User: The target is a bacterial NifU-like N-terminal domain protein.

Target sequence: MADDLNVDVKNLQQEILLKNDGYGVAAFDRMLDPLYRGALSNPDGYARVTGPCGDTMEIFLKFKGDRIEAAAFETDGCGSSAVCGSFAAEMALGKTPDELLDVTGDAILERMGGAPEKEQHCAFLAGETLQEALSNYMIKMTSGGERR

Starting minibinder: HPSPEARRIIAELEAMLAEIAALLAEPDMSITKTFRAKVPAVDYLEDNVDKLSDATVDELYARHQELFERFMERRDEFRREDAQGGGGRRGRRR

Modelled complex:
Amino acid sequence: MADDLNVDVKNLQQEILLKNDGYGVAAFDRMLDPLYRGALSNPDGYARVTGPCGDTMEIFLKFKGDRIEAAAFETDGCGSSAVCGSFAAEMALGKTPDELLDVTGDAILERMGGAPEKEQHCAFLAGETLQEALSNYMIKMTSGGERR
Amino acid sequence: HPSPEARRIIAELEAMLAEIAALLAEPDMSITKTFRAKVPAVDYLEDNVDKLSDATVDELYARHQELFERFMERRDEFRREDAQGGGGRRGRRR
């Protein structure tokens, strides 16, 4: 019956969340294998941001034309920071500067399937670091800096 | 008085700056288009500094810097809207 299937799905979802300490399946799997971790050499855009918790996030971007061709992150934070940095980098790939505005802390949380409330700040740190990496690229490529 | 070559270079730069200003004035400013317009303008100025007086170069860099500051301010406004509730722009700037 449809009611039985719906109950079974809800029970499975609750079991997954309990086993994963409040992380969705996507976040839990990424915690085991945080894709895009590591530095890019000679990045076009780079930022290093320390959040209120003391965790530091670095994001590296390379552009080809108007789109991000490569993205990577590093963090000294715990598994939640690594997951958030990983999804931020993944979501940045192929994006233009306009599209990158949509990669917010909320969007990262949605993509990872949620996180415990106390760890959600890692998504906002990753989103902020991503936007700062873009800002630094744009400053470097325009007269936003001083003329000598 | 600037040479005919300097006048041509200044006119081209003023056209580029006007394009950037027009993009900045759009209510739904495209970050990508505006950034794309700014890079060639900076490059053209830098490629031609030796053909312009120092005063002209300083003025043009100052105008570029003013436009870039306005550009970054507009982008920061969009970021603040997106951060405050996730109710930012959806596909409007592509």
């Amino acid at each position: 019956m449809a009611d039985d299937l719906n109950v079974d799905v809800k029970n499975l979802q609750q079991e997954i969340l309990l086993k994963n300490d409040g992380y969705g399946v996507a976040a839990f799997d990424r915690m085991l294998d945080p894709l895009y971790r590591g530095a890019l050499s000679n990045p076009d855009g780079y930022a290093r941001v320390t959040g209120p918790c003391g965790d530091t996030m670095e994001i590296f971007l390379k552009f080809k034309g108007d789109r991000i061709e490569a993205a990577a992150f590093e963090t000294d934070g715990c598994g939640s920071s690594a997951v958030c940095g990983s999804f931020a980098a993944e979501m940045a790939l192929g994006k233009t500067p306009d599209e990158l505005l949509d990669v917010t802390g909320d969007a990262i949380l949605e993509r990872m399937g949620g996180a415990p409330e106390k760890e959600q700040h890692c998504a906002f740190l990753a989103g902020e670091t991503l936007q700062e990496a873009l800002s630094n690229y744009m400053i470097k490529m325009t007269s936003g800096g001083e003329r000598r | 008085h600037p040479s005919p070559e300097a006048r041509r270079i200044i006119a081209e730069l003023e056209a580029m700056l006007a394009e950037i200003a027009a993009l900045l004035a759009e209510p739904d400013m495209s970050i990508t288009k505006t950034f794309r317009a700014k890079v060639p303008a900076v490059d053209y100025l830098e490629d031609n500094v030796d053909k312009l007086s120092d005063a002209t170069v300083d003025e043009l860099y100052a105008r570029h810097q003013e436009l870039f500051e306005r550009f970054m301010e507009r982008r920061d406004e969009f970021r603040r809207e997106d951060a405050q509730g996730g109710g930012g722009r959806r596909g409007r700037r592509r």

Model: All structures and binding effects discussed here are computed predictions, with no experimental measurement behind them.

User: What does Arg36Lys + Met72Leu in the binder do to the strength of the complex?

Model: It is predicted to weaken it greatly. In the starting design, Arg36 forms a salt bridge with target Asp66, and Met72 rests against target Ser135 and Met138. The variant cannot be placed reliably on the target, so contacts cannot show which mutation is responsible. The start remains the current lead.

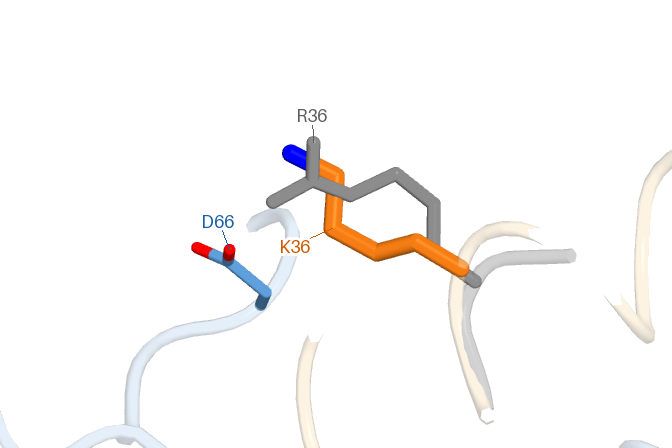
Arg36Lys beside target Asp66, with the old side chain gray, the new one orange and the target blue. In every panel, a dashed line is a polar contact in that particular model; only those that persist from model to model count as bonds in the text.

User: Classify the effect of Ile31Val + Gln65Asp on binding as increased, decreased, or unchanged.

Model: Sharply decreased, by prediction. The smaller Val31 keeps target Pro97 and the backbone hydrogen bond to target Asp98, but no longer reaches target Leu101. Asp65 loses glutamine's faint contact with target Ser143, Gly144 and Gly145. These modest losses do not clearly explain so large a drop.

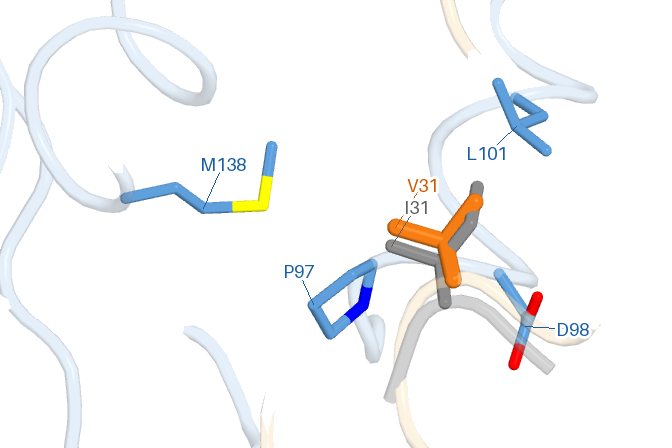
Ile31Val with target Pro97, Asp98, Leu101 and Met138.

User: Does binding get worse or better with Arg75Trp + Asp82Arg?

Model: Better, the prediction says, and this variant becomes the current lead. On binder helix 3, Trp75 gives up arginine's hydrogen bonds to target Gln131, keeps one to Ser135, and adds Leu101 to its hydrophobic target partners Leu134 and Met138. Asp82 sits near the like charge of target Asp102, whereas Arg82 forms a salt bridge with it and touches Leu101. Better hydrophobic coverage, the charge reversal or both could account for the gain.

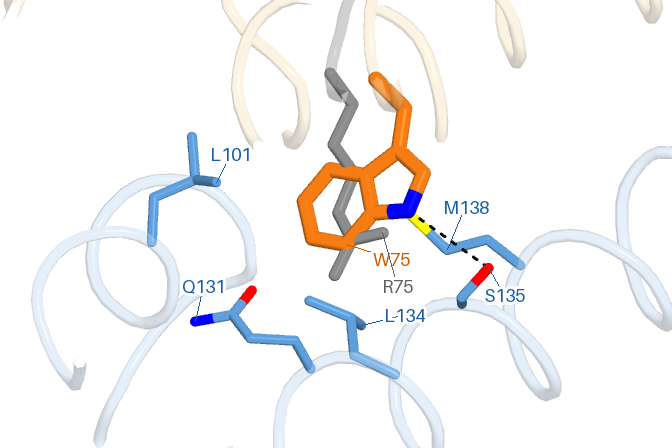
Arg75Trp with target Leu101, Gln131, Leu134, Ser135 and Met138.

User: How does Arg36Pro + Lys38Pro + Arg92Gly affect the strength of the complex?

Model: It weakens the modelled complex severely, leaving no dependable binding arrangement. In the current lead, Arg36 pairs with target Asp66, Lys38 hydrogen-bonds to the backbone of target Thr142, and loop residue Arg92 has no lasting contact. Proline cannot donate a backbone hydrogen bond, so two of them plausibly distort binder helix 2.

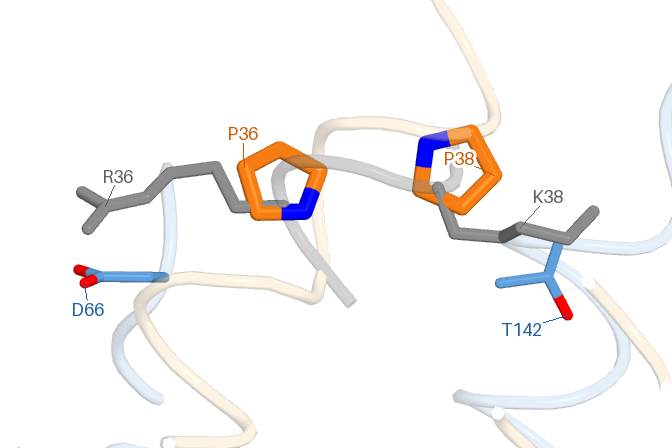
Lys38Pro and Arg36Pro with target Asp66 and Thr142.

User: Is binding increased, decreased, or unchanged by Asp43Asn + Ala83Arg?

Model: Essentially unchanged, as computed. Binder position 43 has no stable target contact with either side chain. Arg83 reaches target Glu128 for a salt bridge that alanine cannot make, but the pair brings no net benefit and is not kept.

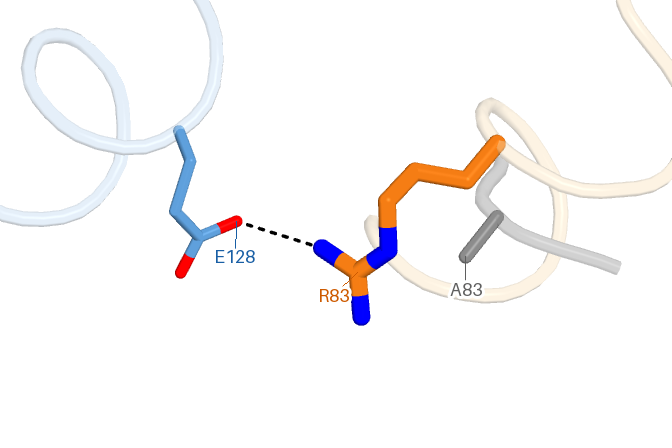
Ala83Arg with target Glu128.

User: Is binding worse or better with Ile31Val + Glu46Asp + Trp75Phe?

Model: Most likely neither, going by the prediction. Val31 loses target Met138 but retains its backbone bond to target Asp98. Asp46 loses a hydrogen bond to the backbone of target Gly145. Phe75 covers target Leu101, Leu134, Ser135 and Met138 without tryptophan's hydrogen bond, suggesting that aromatic coverage matters more there than that bond. The current lead stays.

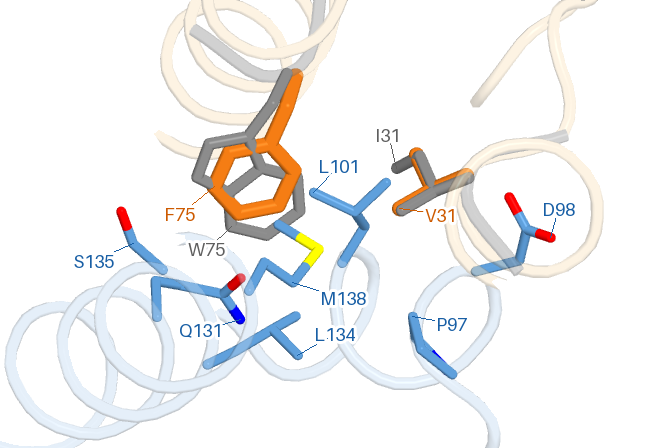
Trp75Phe and Ile31Val with target Pro97, Asp98, Leu101, Gln131, Leu134, Ser135 and Met138.

User: What does Pro2Glu + Lys38Ser + Val49Ala do to the complex?

Model: It is predicted to strengthen it, and all three mutations join the current lead. Binder position 2 engages the target neither before nor after. Ser38 loses lysine's hydrogen bond and only grazes target Thr142, while Ala49 newly brushes target Arg148. Elsewhere, binder Met72 regains target Ser135 and Met138, and binder Asp58 loses a salt bridge to target Arg147. The binder may sit slightly differently, but the mutated residues' own contacts do not explain the gain.

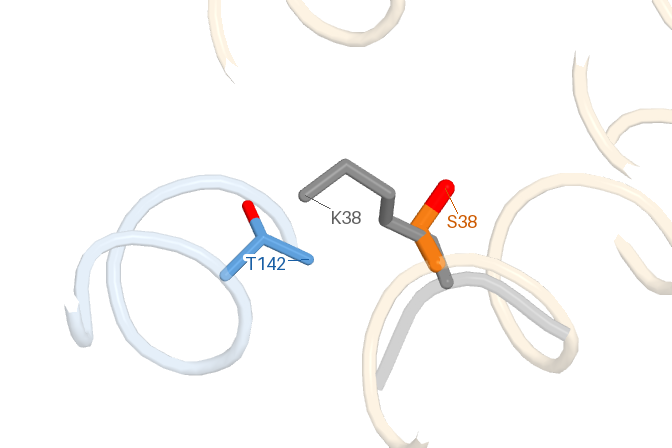
Lys38Ser with target Thr142.

User: How would you classify the effect of Ala41Phe + Ala83Arg on binding?

Model: About unchanged in the prediction, so neither is carried forward. Neither position holds a target contact before or after, although binder Val42 picks up target Thr142. The added bulk apparently finds nothing to grip.

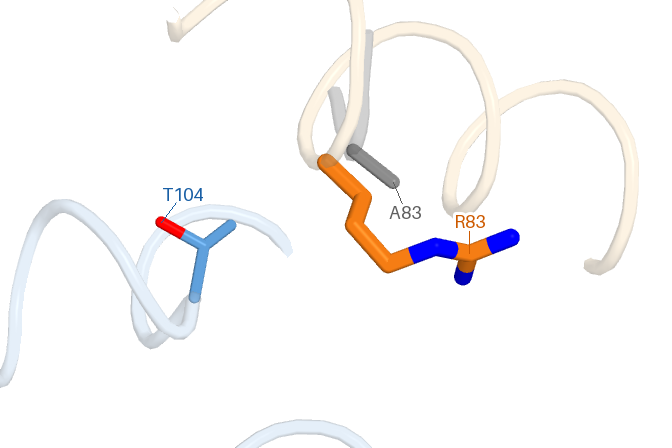
Ala83Arg with target Thr104.

User: Does Phe35Leu + Glu46Asp + Asp76Lys make binding worse or better?

Model: Neither is expected. On binder helix 2, Leu35 keeps target Tyr137 and Met138 but loses Met141. The shorter Asp46 gives up target Gly144 and a salt bridge to target Arg147. Binder position 76 has no steady partner with either charge. The losses seem tolerable, and the current lead stands.

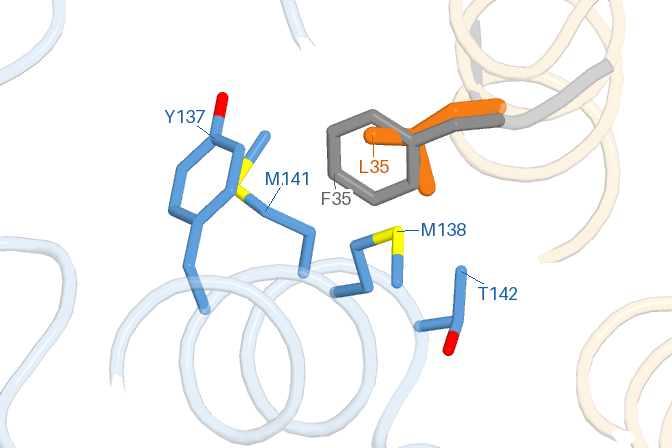
Phe35Leu with target Tyr137, Met138, Met141 and Thr142.

User: What happens to the strength of the complex with Phe35Leu + Glu46Asp + Ala83Arg?

Model: Nothing notable is predicted. Leu35 again loses target Met141, but this time Asp46 preserves the salt bridge to target Arg147, and Arg83 adds one to target Glu128. Such pairs at the rim may be worth little because water competes for the charges. The variant is set aside.

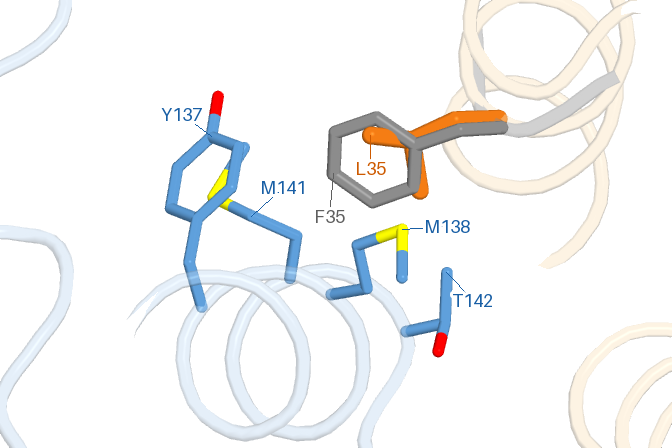
Phe35Leu alongside target Tyr137, Met138, Met141 and Thr142.

User: Classify binding with Asp43Leu + Arg79Tyr + Arg82Met: increased, decreased, or unchanged?

Model: Decreased, by a large predicted margin. Leu43 makes fuller contact with target Arg147. Tyr79 stays against target Gln131 but loses the salt bridge to Glu132 and the hydrogen bond to Ser135. Met82 touches target Leu101 and Asp102 without pairing charges. Binder Trp75 also loses target Leu101, Leu134 and its bond to Ser135. The combined damage along helix 3 probably explains the drop, though no single mutation can be blamed.

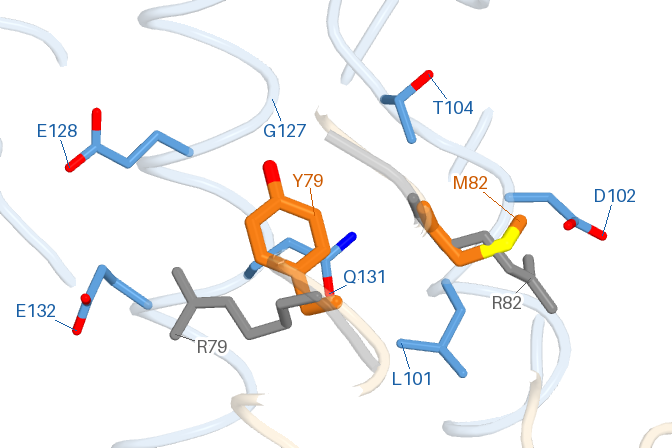
Arg79Tyr and Arg82Met with target Leu101, Asp102, Thr104, Gly127, Glu128, Gln131 and Glu132.

User: Does binding get worse or better with Met72Ser + Arg82Ala?

Model: Much worse, according to the prediction. Met72 lies against target Ser135, Met138 and Ile139, and the small, polar serine holds none of them. Ala82 keeps target Leu101 but loses the bridge to Asp102. Binder Trp75 and Arg79 also lose their hydrogen bonds to target Ser135, so shortening both side chains may loosen this face of the helix.

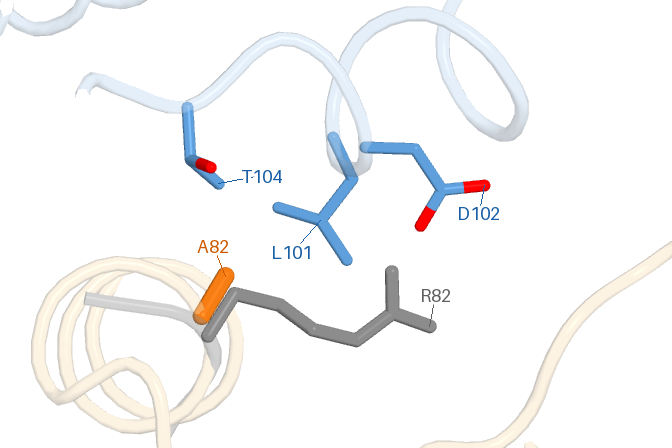
Arg82Ala with target Leu101, Asp102 and Thr104.

User: What does Val39Trp + Arg82Thr do to the strength of the complex?

Model: Nothing notable, as modelled, so the current lead remains. Trp39 keeps target Met141 and adds Thr142. Thr82 trades target Leu101 and the Asp102 salt bridge for contact with Thr104. Either the new contacts compensate, or that bridge is not essential.

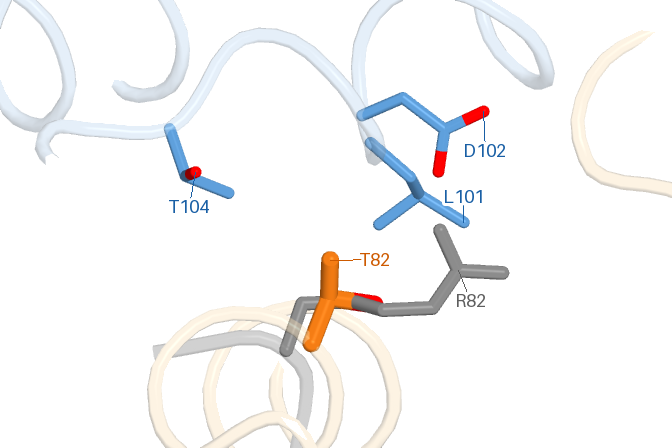
Arg82Thr with target Leu101, Asp102 and Thr104.

User: Is binding increased, decreased, or unchanged with just Phe35Leu + Glu46Asp?

Model: Predicted binding is about unchanged, and the pair is not adopted. Leu35 retains only target Met138, losing Tyr137 and Met141. Asp46 loses its bridge to target Arg147 and merely skims Gly144. Neither the aromatic ring nor the longer acid appears necessary.

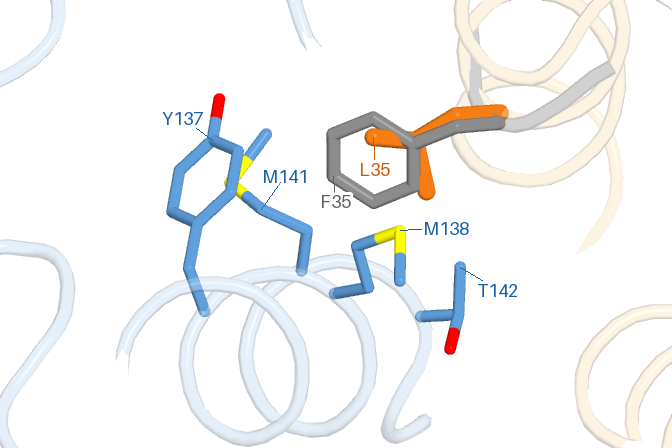
Phe35Leu near target Tyr137, Met138, Met141 and Thr142.

User: Is binding worse or better with Arg36Glu + Glu81Arg?

Model: Most likely neither, by prediction. Glu36 replaces the salt bridge to target Asp66 with a nearby like charge, and binder position 81 has no steady target contact either way. The contacts do not explain this tolerance, though it suggests the Asp66 pairing contributes little.

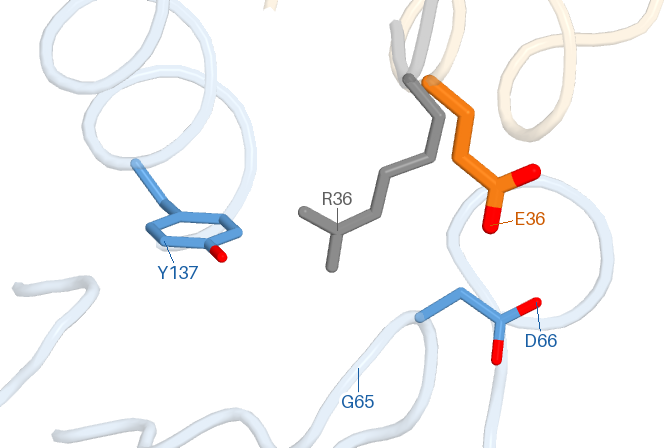
Arg36Glu with target Gly65, Asp66 and Tyr137.

User: Which design comes out best overall?

Model: The current lead, carrying Pro2Glu + Lys38Ser + Val49Ala + Arg75Trp + Asp82Arg. It is predicted to bind far better than the start, with a confidently modelled interface.

Final sequence: HESPEARRIIAELEAMLAEIAALLAEPDMSITKTFRASVPAVDYLEDNADKLSDATVDELYARHQELFERFMERWDEFRRERAQGGGGRRGRRR

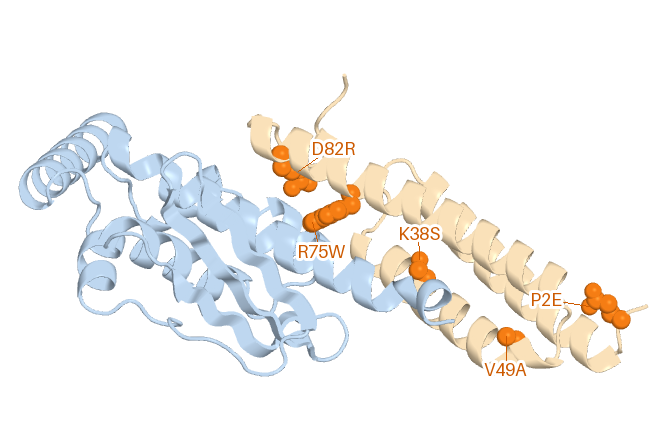
The final complex, with the target pale blue, the binder pale orange and side chains that differ from the start as orange spheres.

User: What does this target want from a binder?

Model: The predictions favor a hydrophobic helix face over target Leu101, Leu134, Met138 and Ile139, supplied by binder Phe68, Phe71, Met72, Trp75 and Phe78. Position 75 suits an aromatic ring, and both variants that replace Met72 fare badly. Alongside, binder Arg79 and Arg82 complement target Glu132 and Asp102, although Thr82 is tolerated together with Trp39.

Binder Ser30, Ile31 and Thr32 hydrogen-bond to target Asp98, while hydrophobic side chains at binder positions 35 and 39 cover target Tyr137, Met138 and Met141, with some freedom in size. Salt bridges from binder positions 36, 46 and 83 appear to matter little.

The predictions argue against prolines within helix 2, shrinking positions 72 and 82 together, or removing both positive charges at 79 and 82. Aspartate at 65 is also suspect, since its companion Ile31Val is tolerated in another variant. Every variant combines mutations, so these preferences for individual positions remain inferences.